# Tuning a minibinder against an archaeal TfoX domain

Target, a TfoX N-terminal domain-containing protein from a Thermoplasmata archaeon: MKLYHEERMDPIREAFEADVLLMPDVFPRKMMGCPCYMAGNKMFATIEDDAIVITKLGEEDRETLMAEHDAGPFTHGTKVMSKWMKVPIEKEDDLDVILPFVVKSYEAAAKEYEAGR

Starting minibinder, 89 residues: MAKLLSKEEKKKLRKEMKELKKRLAEKFEKFGFDPDNASYYISMNIKLIIKRYDASEKEIEEAINQVPPEDRKTFLKILKEIFKELKKQ

Predicted complex (target, then binder):
Amino acid sequence: MKLYHEERMDPIREAFEADVLLMPDVFPRKMMGCPCYMAGNKMFATIEDDAIVITKLGEEDRETLMAEHDAGPFTHGTKVMSKWMKVPIEKEDDLDVILPFVVKSYEAAAKEYEAGR
Amino acid sequence: MAKLLSKEEKKKLRKEMKELKKRLAEKFEKFGFDPDNASYYISMNIKLIIKRYDASEKEIEEAINQVPPEDRKTFLKILKEIFKELKKQ
């Protein structure tokens, strides 16, 4: 099963990269065919299916995201990654609403990266 | 640490990045890179081109270290070609 749909999601990726790519130490990586975004070597987000997956949020922010932005736990087959928030994205403007959460995830990943250097 | 861009700043940045993506795609194709893998090298090149006056040598070195060793020379060659072209414009 293909997890990244270039025709539909490349416009979302372009907009997302305008938001995050210039932040310090942010690097794109390919993981399982999907764009993955690292602070150094610590992942903070990925693009999969029709969604942004935000991977380093605290519990309060995850609860807010689920309550206000149709987010849910990321699943891969039968595995549930309860701390990874999958947020459906239909169009580029939807990114602006969730960007503060992406930034919080980035900041957590960047802090871990700095601590491990 | 991270600064959010205004709506107008984002629009200008998206336009610049889209134009750079077109130019870089042609160069990576010319060197025979697989388009799927090249898309990640293109994103990294765009980052470095836009930050060219604000990036330290250490930041540039760390970005290059994310590129597989076998692709680094070509990655840098394309980056240098783009900088030369932008100077002429």

The site on the target includes an acidic helix running from E6 to D19, a greasy loop at L21 to M23, a strand from V26 to K30, and a second helix carrying D96 and L99. The binder meets it with three helices and an N-terminal loop.

All structures and binding effects here are computed, and only experiments could confirm them. Each mutant is made from and compared with the reference, the best design so far. Substitutions are always in the binder.

## 1. K10I/M17A/Q66T

Q: Binder K10 forms salt bridges with target D19 and D96, M17 rests on target E17 and A18, and Q66 touches target F27 and hydrogen-bonds to R29. Is K10I/M17A/Q66T beneficial, detrimental or neutral?

A: Strongly detrimental, by prediction. No reliable pose emerges. Losing a charge and shortening two side chains could each hurt, and the effects can't be separated.

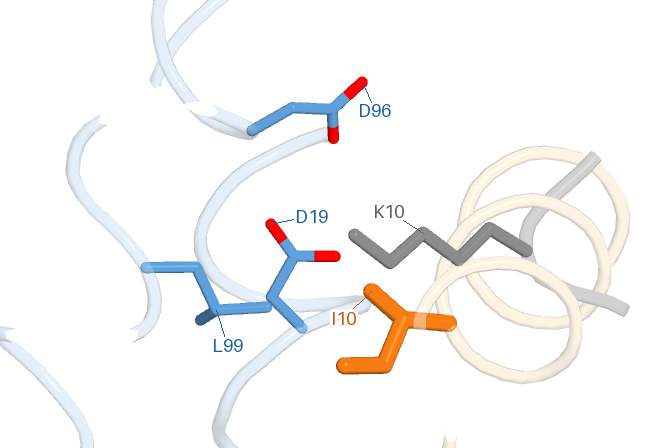
K10I beside target D19, D96 and L99, with the old side chain gray, the new one orange and target residues blue. Only one of the repeated predictions is pictured each time, with dashes for its possible hydrogen bonds; the text goes by what most predictions agree on, which may be fewer bonds.

## 2. R14I/N37W

Q: Binder R14 lies against target A15, and N37 hydrogen-bonds to target K30. How does R14I/N37W fare?

A: It is predicted to fare far worse, with no dependable placement. Both substitutions put hydrophobic groups in charged surroundings, so either may be responsible.

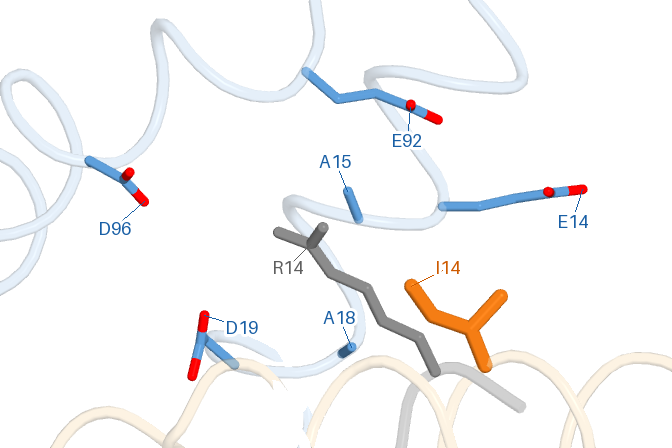
R14I near target A15, A18, E92 and D96.

## 3. E62I

Q: In helix 3, binder E62 pairs with target R117 but sits near the like charge of target D25. Does E62I strengthen binding?

A: No, predicted binding gets much weaker, and the pose becomes uncertain. Although isoleucine removes a repulsion, it probably suits this polar spot poorly.

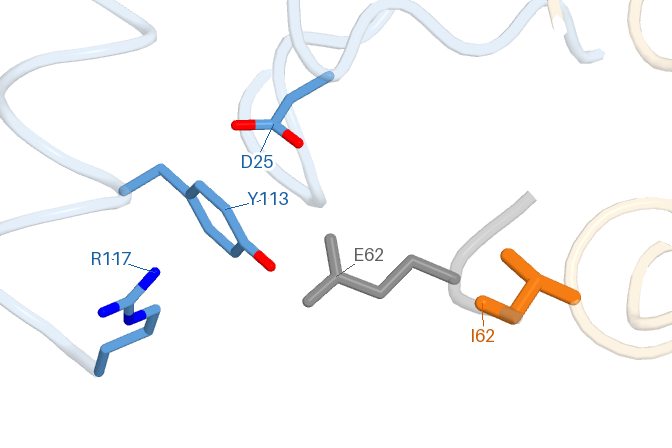
E62I with target D25, Y113 and R117.

## 4. M17K/E62N

Q: Binder M17 covers target E17 and A18, while E62 lies near target D25 and R117. Does M17K/E62N damage the interface?

A: Yes, modelled binding suffers badly, leaving no trustworthy pose. Lysine may be a poor cover for the target's alanine, or position 62 may need its charge.

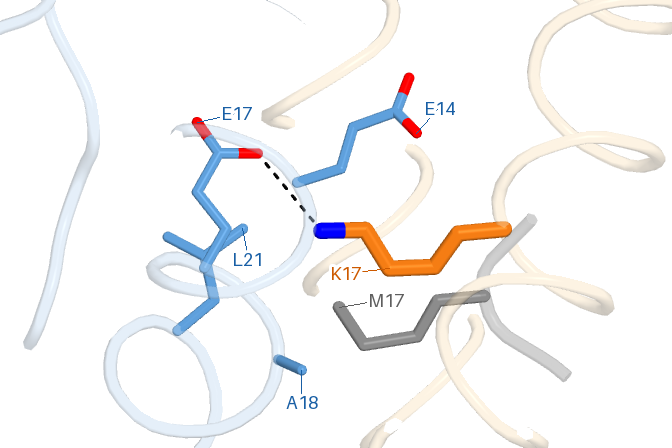
M17K among target E14, E17, A18 and L21.

## 5. L13I

Q: In helix 1, binder L13 nestles against target A18 and L22. Is L13I beneficial, detrimental or neutral?

A: Very detrimental in the prediction, which finds no settled pose. Isoleucine matches leucine in size but branches closer to the backbone, which may disturb the helix or its fit.

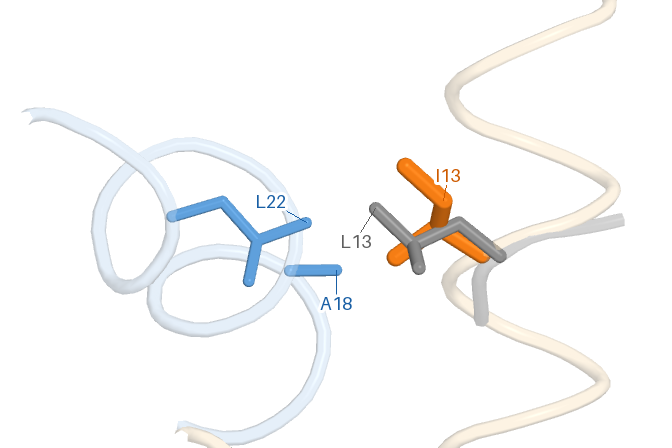
L13I next to target A18 and L22.

## 6. S43D

Q: In helix 2, binder S43 hydrogen-bonds to target E17. How does S43D compare with the reference?

A: Its predicted binding is far worse, and its placement is unreliable. Aspartate likely turns a hydrogen bond into a repulsion between two acids.

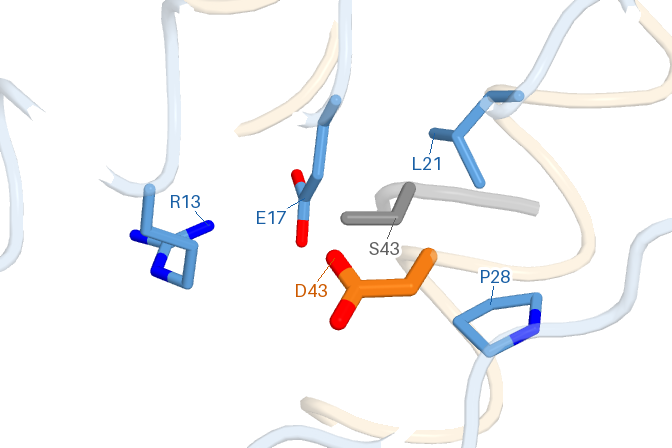
S43D with target R13, E17, L21 and P28.

## 7. K10F

Q: Binder K10 bridges target D19 and D96. Does K10F tighten the binder's hold?

A: No, the computed hold is much weaker, with no convincing pose. A neutral ring cannot form salt bridges, so this lone substitution suggests that the acidic pair wants a positive partner.

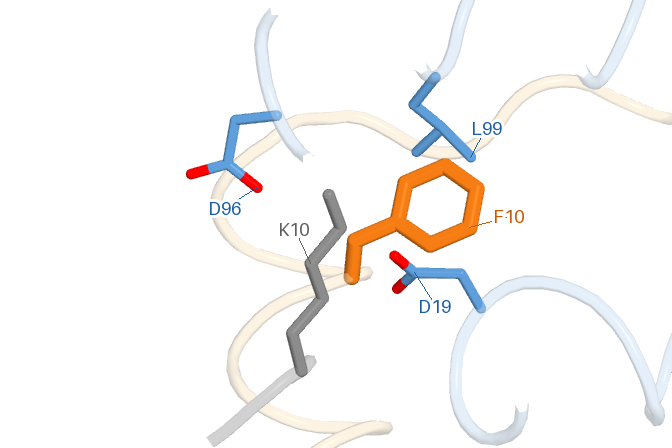
K10F beside target D19, D96 and L99.

## 8. R14K/K21R/S43T

Q: Binder R14 touches target A15, K21 pairs with target E14, and S43 bonds to target E17. Does R14K/K21R/S43T harm the interface?

A: Yes, binding is expected to suffer. K14 gains target A18 and E92, while R21 adds a salt bridge to target E17 but approaches the positive R13. T43 trades its hydrogen bond for packing against target L21 and P28.

Binder S39 also loses target R13, and Y40 loses target K30 and P35. This loosening of helix 2 may outweigh the gains.

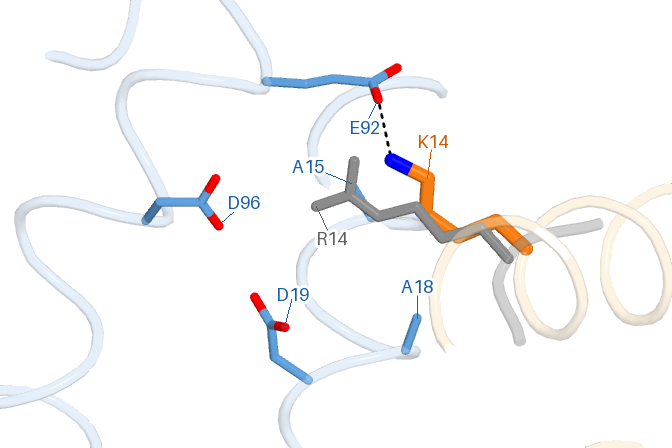
R14K near target A15, A18 and E92.

## 9. K21M

Q: Binder K21 leans on target E14 and forms a salt bridge with it. Is K21M beneficial, detrimental or neutral?

A: Severely detrimental, as modelled, with no clear pose. Methionine offers similar length without the charge, so the salt bridge probably matters.

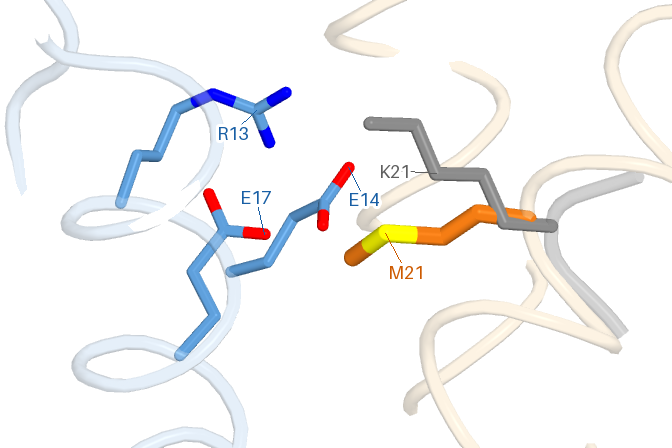
K21M with target R13, E14 and E17.

## 10. Q66S

Q: Binder Q66 lies on target F27 and hydrogen-bonds to target R29. How does Q66S fare?

A: Far worse by prediction, and the binder cannot be placed reliably. Serine is polar too, but is probably too short to reach across and cover the ring.

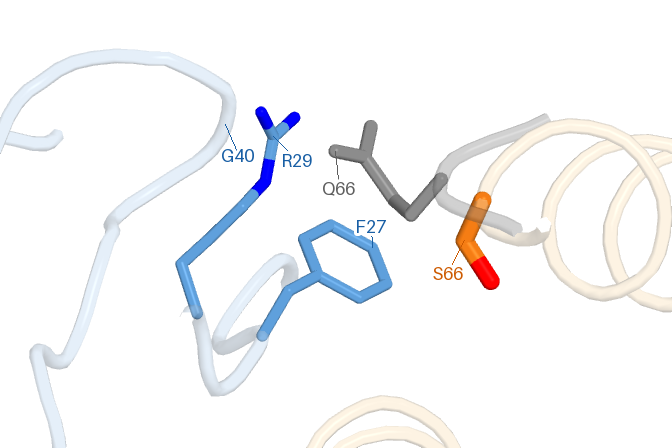
Q66S laid onto the reference pose, near target F27 and R29.

## 11. D36E/I50L

Q: In helix 2, binder D36 sits near the like charge of target E6, and I50 touches target L22. Does D36E/I50L strengthen binding?

A: Yes, predicted binding strengthens, and this becomes the reference. E36 is still near target E6, but now forms a salt bridge with target K30. L50 stays on target L22, and binder K47 gains a hydrogen bond to the backbone of target M23. Glutamate's reach and leucine's shape could both contribute.

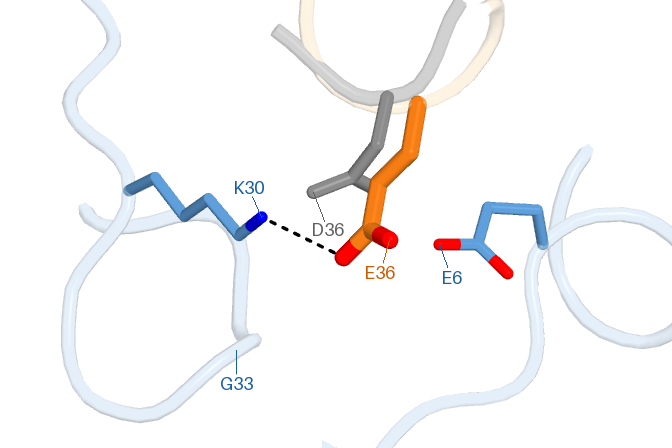
D36E with target E6, K30 and G33.

## 12. E62D

Q: In the new reference, binder E62 touches target F27, hydrogen-bonds to target Y113 and remains near target D25. Does E62D damage the interface?

A: No, binding is predicted to benefit, and E62D is carried forward. D62 loses the F27 and Y113 contacts yet stays near D25, so the contacts don't explain the gain. Unlike the isoleucine and asparagine tried here, it keeps the negative charge.

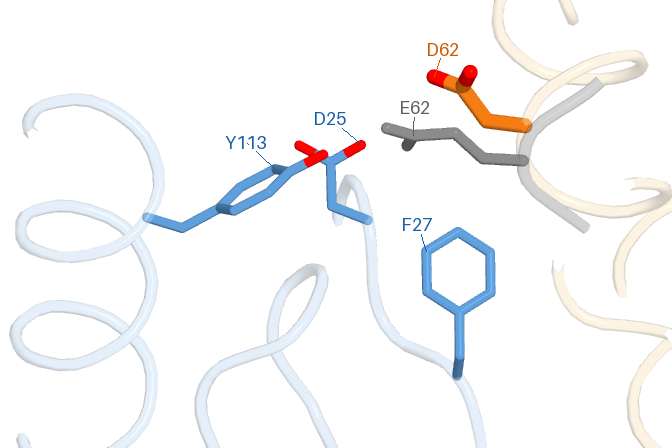
E62D near target D25, F27 and Y113.

## 13. K21R

Q: Binder K21 now forms salt bridges with target D10 and E14. Is K21R beneficial, detrimental or neutral?

A: Detrimental, according to the prediction. Arginine keeps target E14 but swaps D10 for E17. Meanwhile binder R14, K18 and N37 lose contacts with target A18, E14 and K30, respectively. The bulkier group may shift its neighbours, so charge alone seems insufficient.

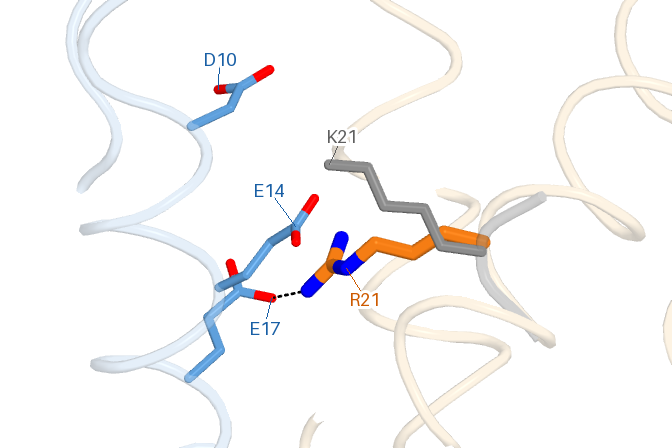
K21R facing target D10, E14 and E17.

## 14. K10T/R14Y/L50I

Q: Binder K10 pairs with target D19 and D96, and L50 touches target L22. Binder R14 now contacts target A15 and A18, the P11 backbone and the acid of E92. How does K10T/R14Y/L50I fare?

A: Much worse in the model, with no credible pose. Stripping positive charges from an acidic patch is a likely cause, though the return to I50 may contribute.

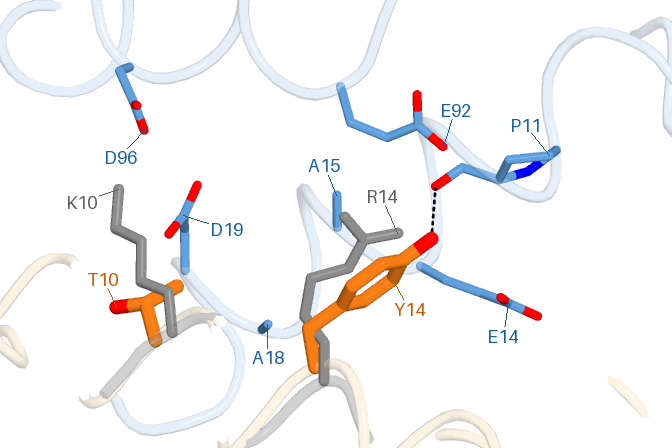
R14Y and K10T near target A15, D19, E92 and D96.

## 15. M44L/E59K

Q: Binder M44 rests on target P28, while E59 in helix 3 has no lasting contact with the target. Does M44L/E59K strengthen binding?

A: No, expected binding drops sharply, and the pose is left in doubt. Reversing the charge at 59 might unsettle helix 3, but this mutant can't assign the blame.

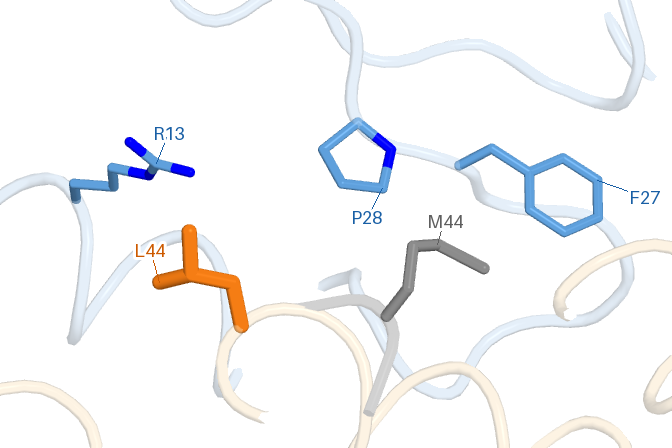
M44L laid onto the reference pose, with target R13, F27 and P28.

## 16. R23I

Q: Binder R23, in helix 1, makes no consistent contact with the target. Does R23I hurt the interface?

A: Yes, predicted binding suffers. I23 also stays clear of the target, yet binder K21 loses target D10, E36 loses its packing against target E6, and S43 loses a hydrogen bond to target R13. The effect is presumably indirect, through helix shape or overall charge.

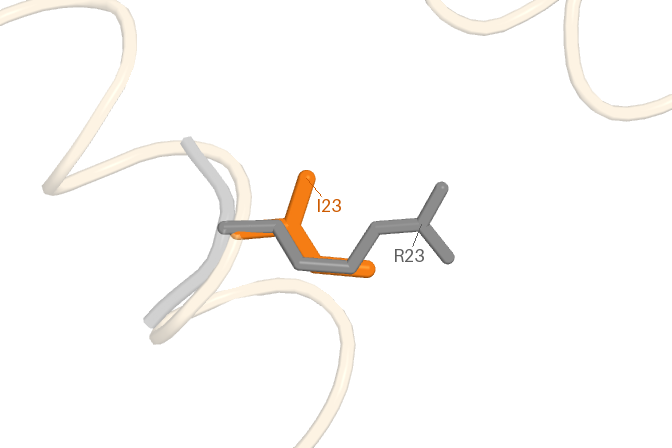
R23I, with no target residue close enough to be drawn.

## 17. A2P/K3L/M44L

Q: In the N-terminal loop, binder A2 touches target M23 and K3 has no regular partner. Binder M44 sits on target P28. Is A2P/K3L/M44L beneficial, detrimental or neutral?

A: Beneficial by prediction, making this the reference. P2 fits against target D19, M23 and L99, and L3 covers target L99, P100 and V103, while binder L4 leaves L99. L44 stays on target P28, and binder R14 gains a salt bridge to target D96.

The new hydrophobic packing plausibly drives the gain, though no substitution is tested alone. Leucine at 44 appears tolerable here, which casts suspicion on E59K in mutant 15.

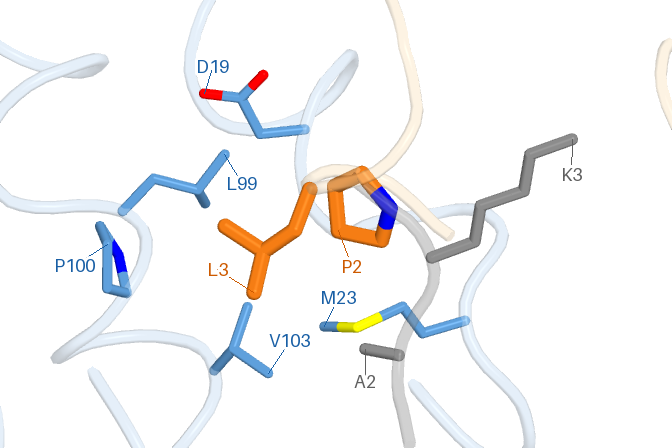
A2P and K3L with target D19, M23, L99, P100 and V103, the old binder laid onto the new pose.

## 18. L13I/S39Q/Y40T

Q: Binder L13 touches target A18, S39 hydrogen-bonds to target R13, and Y40 spreads over target P28, R29, K30 and P35. How does L13I/S39Q/Y40T fare?

A: It is predicted to fare worse. I13 keeps target A18, and Q39 keeps its hydrogen bond while packing against target R13 and K30. T40, however, reaches only target P28, and binder P2 and L3 lose part of their grip. Removing the broad ring may be costly, but L13I is also suspect.

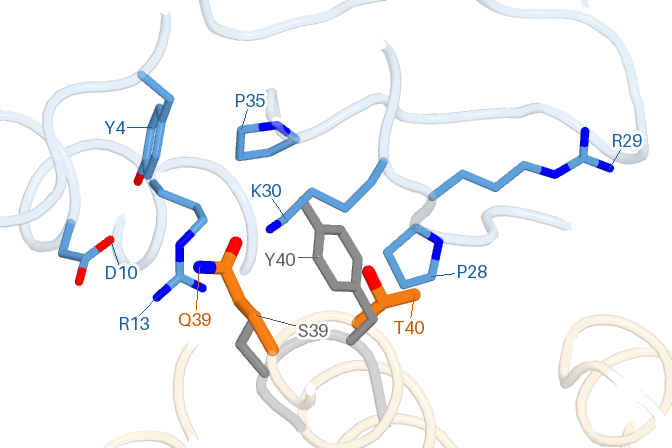
Y40T and S39Q near target R13, P28, R29, K30 and P35.

## 19. L13I

Q: Binder L13 lies against target A18. Does L13I alone strengthen binding in the current reference?

A: No, computed binding gets far weaker. I13 still touches target A18, but binder P2 comes away from target D19, M23 and L99. Binder L3 picks up target M23 and Y106, and L4 returns to target L99. As in mutant 5, the altered branching may change how helix 1 sits, here rearranging the loop before it.

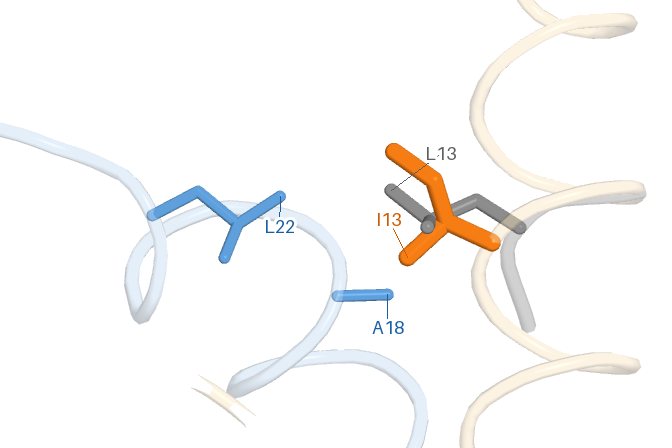
L13I beside target A18 and L22.

## The resulting design

The best design overall carries A2P/K3L/D36E/M44L/I50L/E62D. It has a confidently modelled interface and is predicted to bind far better than the start.

Final sequence: MPLLLSKEEKKKLRKEMKELKKRLAEKFEKFGFDPENASYYISLNIKLILKRYDASEKEIEDAINQVPPEDRKTFLKILKEIFKELKKQ

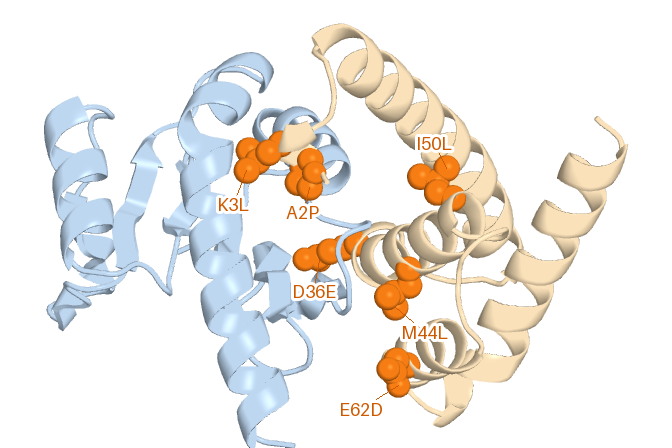
The final complex, with the target pale blue, the binder pale orange and side chains that differ from the start as orange spheres.

## What this target wants

The predictions favor positive side chains along binder helix 1, facing the target's acids: lysine at 10 for D19 and D96, and lysine rather than arginine at 21 for E14. Binder R14 and M17 also stay, though neither is changed alone.

They favor hydrophobic cover elsewhere, with binder P2 and L3 on the target's M23, L99 and V103 patch, L13 on target A18, L44 on target P28 and L50 on target L22. In helix 2, the preferred design has a long acid at 36 for target K30, a broad ring at 40 over the target's strand, and serine at 43 for target E17. Binder K47 bonds to the target's backbone, although it is never varied. Helix 3 does best with aspartate at 62 and glutamine at 66, the latter on target F27.

The models argue against neutral residues at binder positions 10 and 21, isoleucine at 13 or 62, an acid at 43 and a short side chain at 66. They also suggest caution away from the interface, where even R23I weakens predicted binding.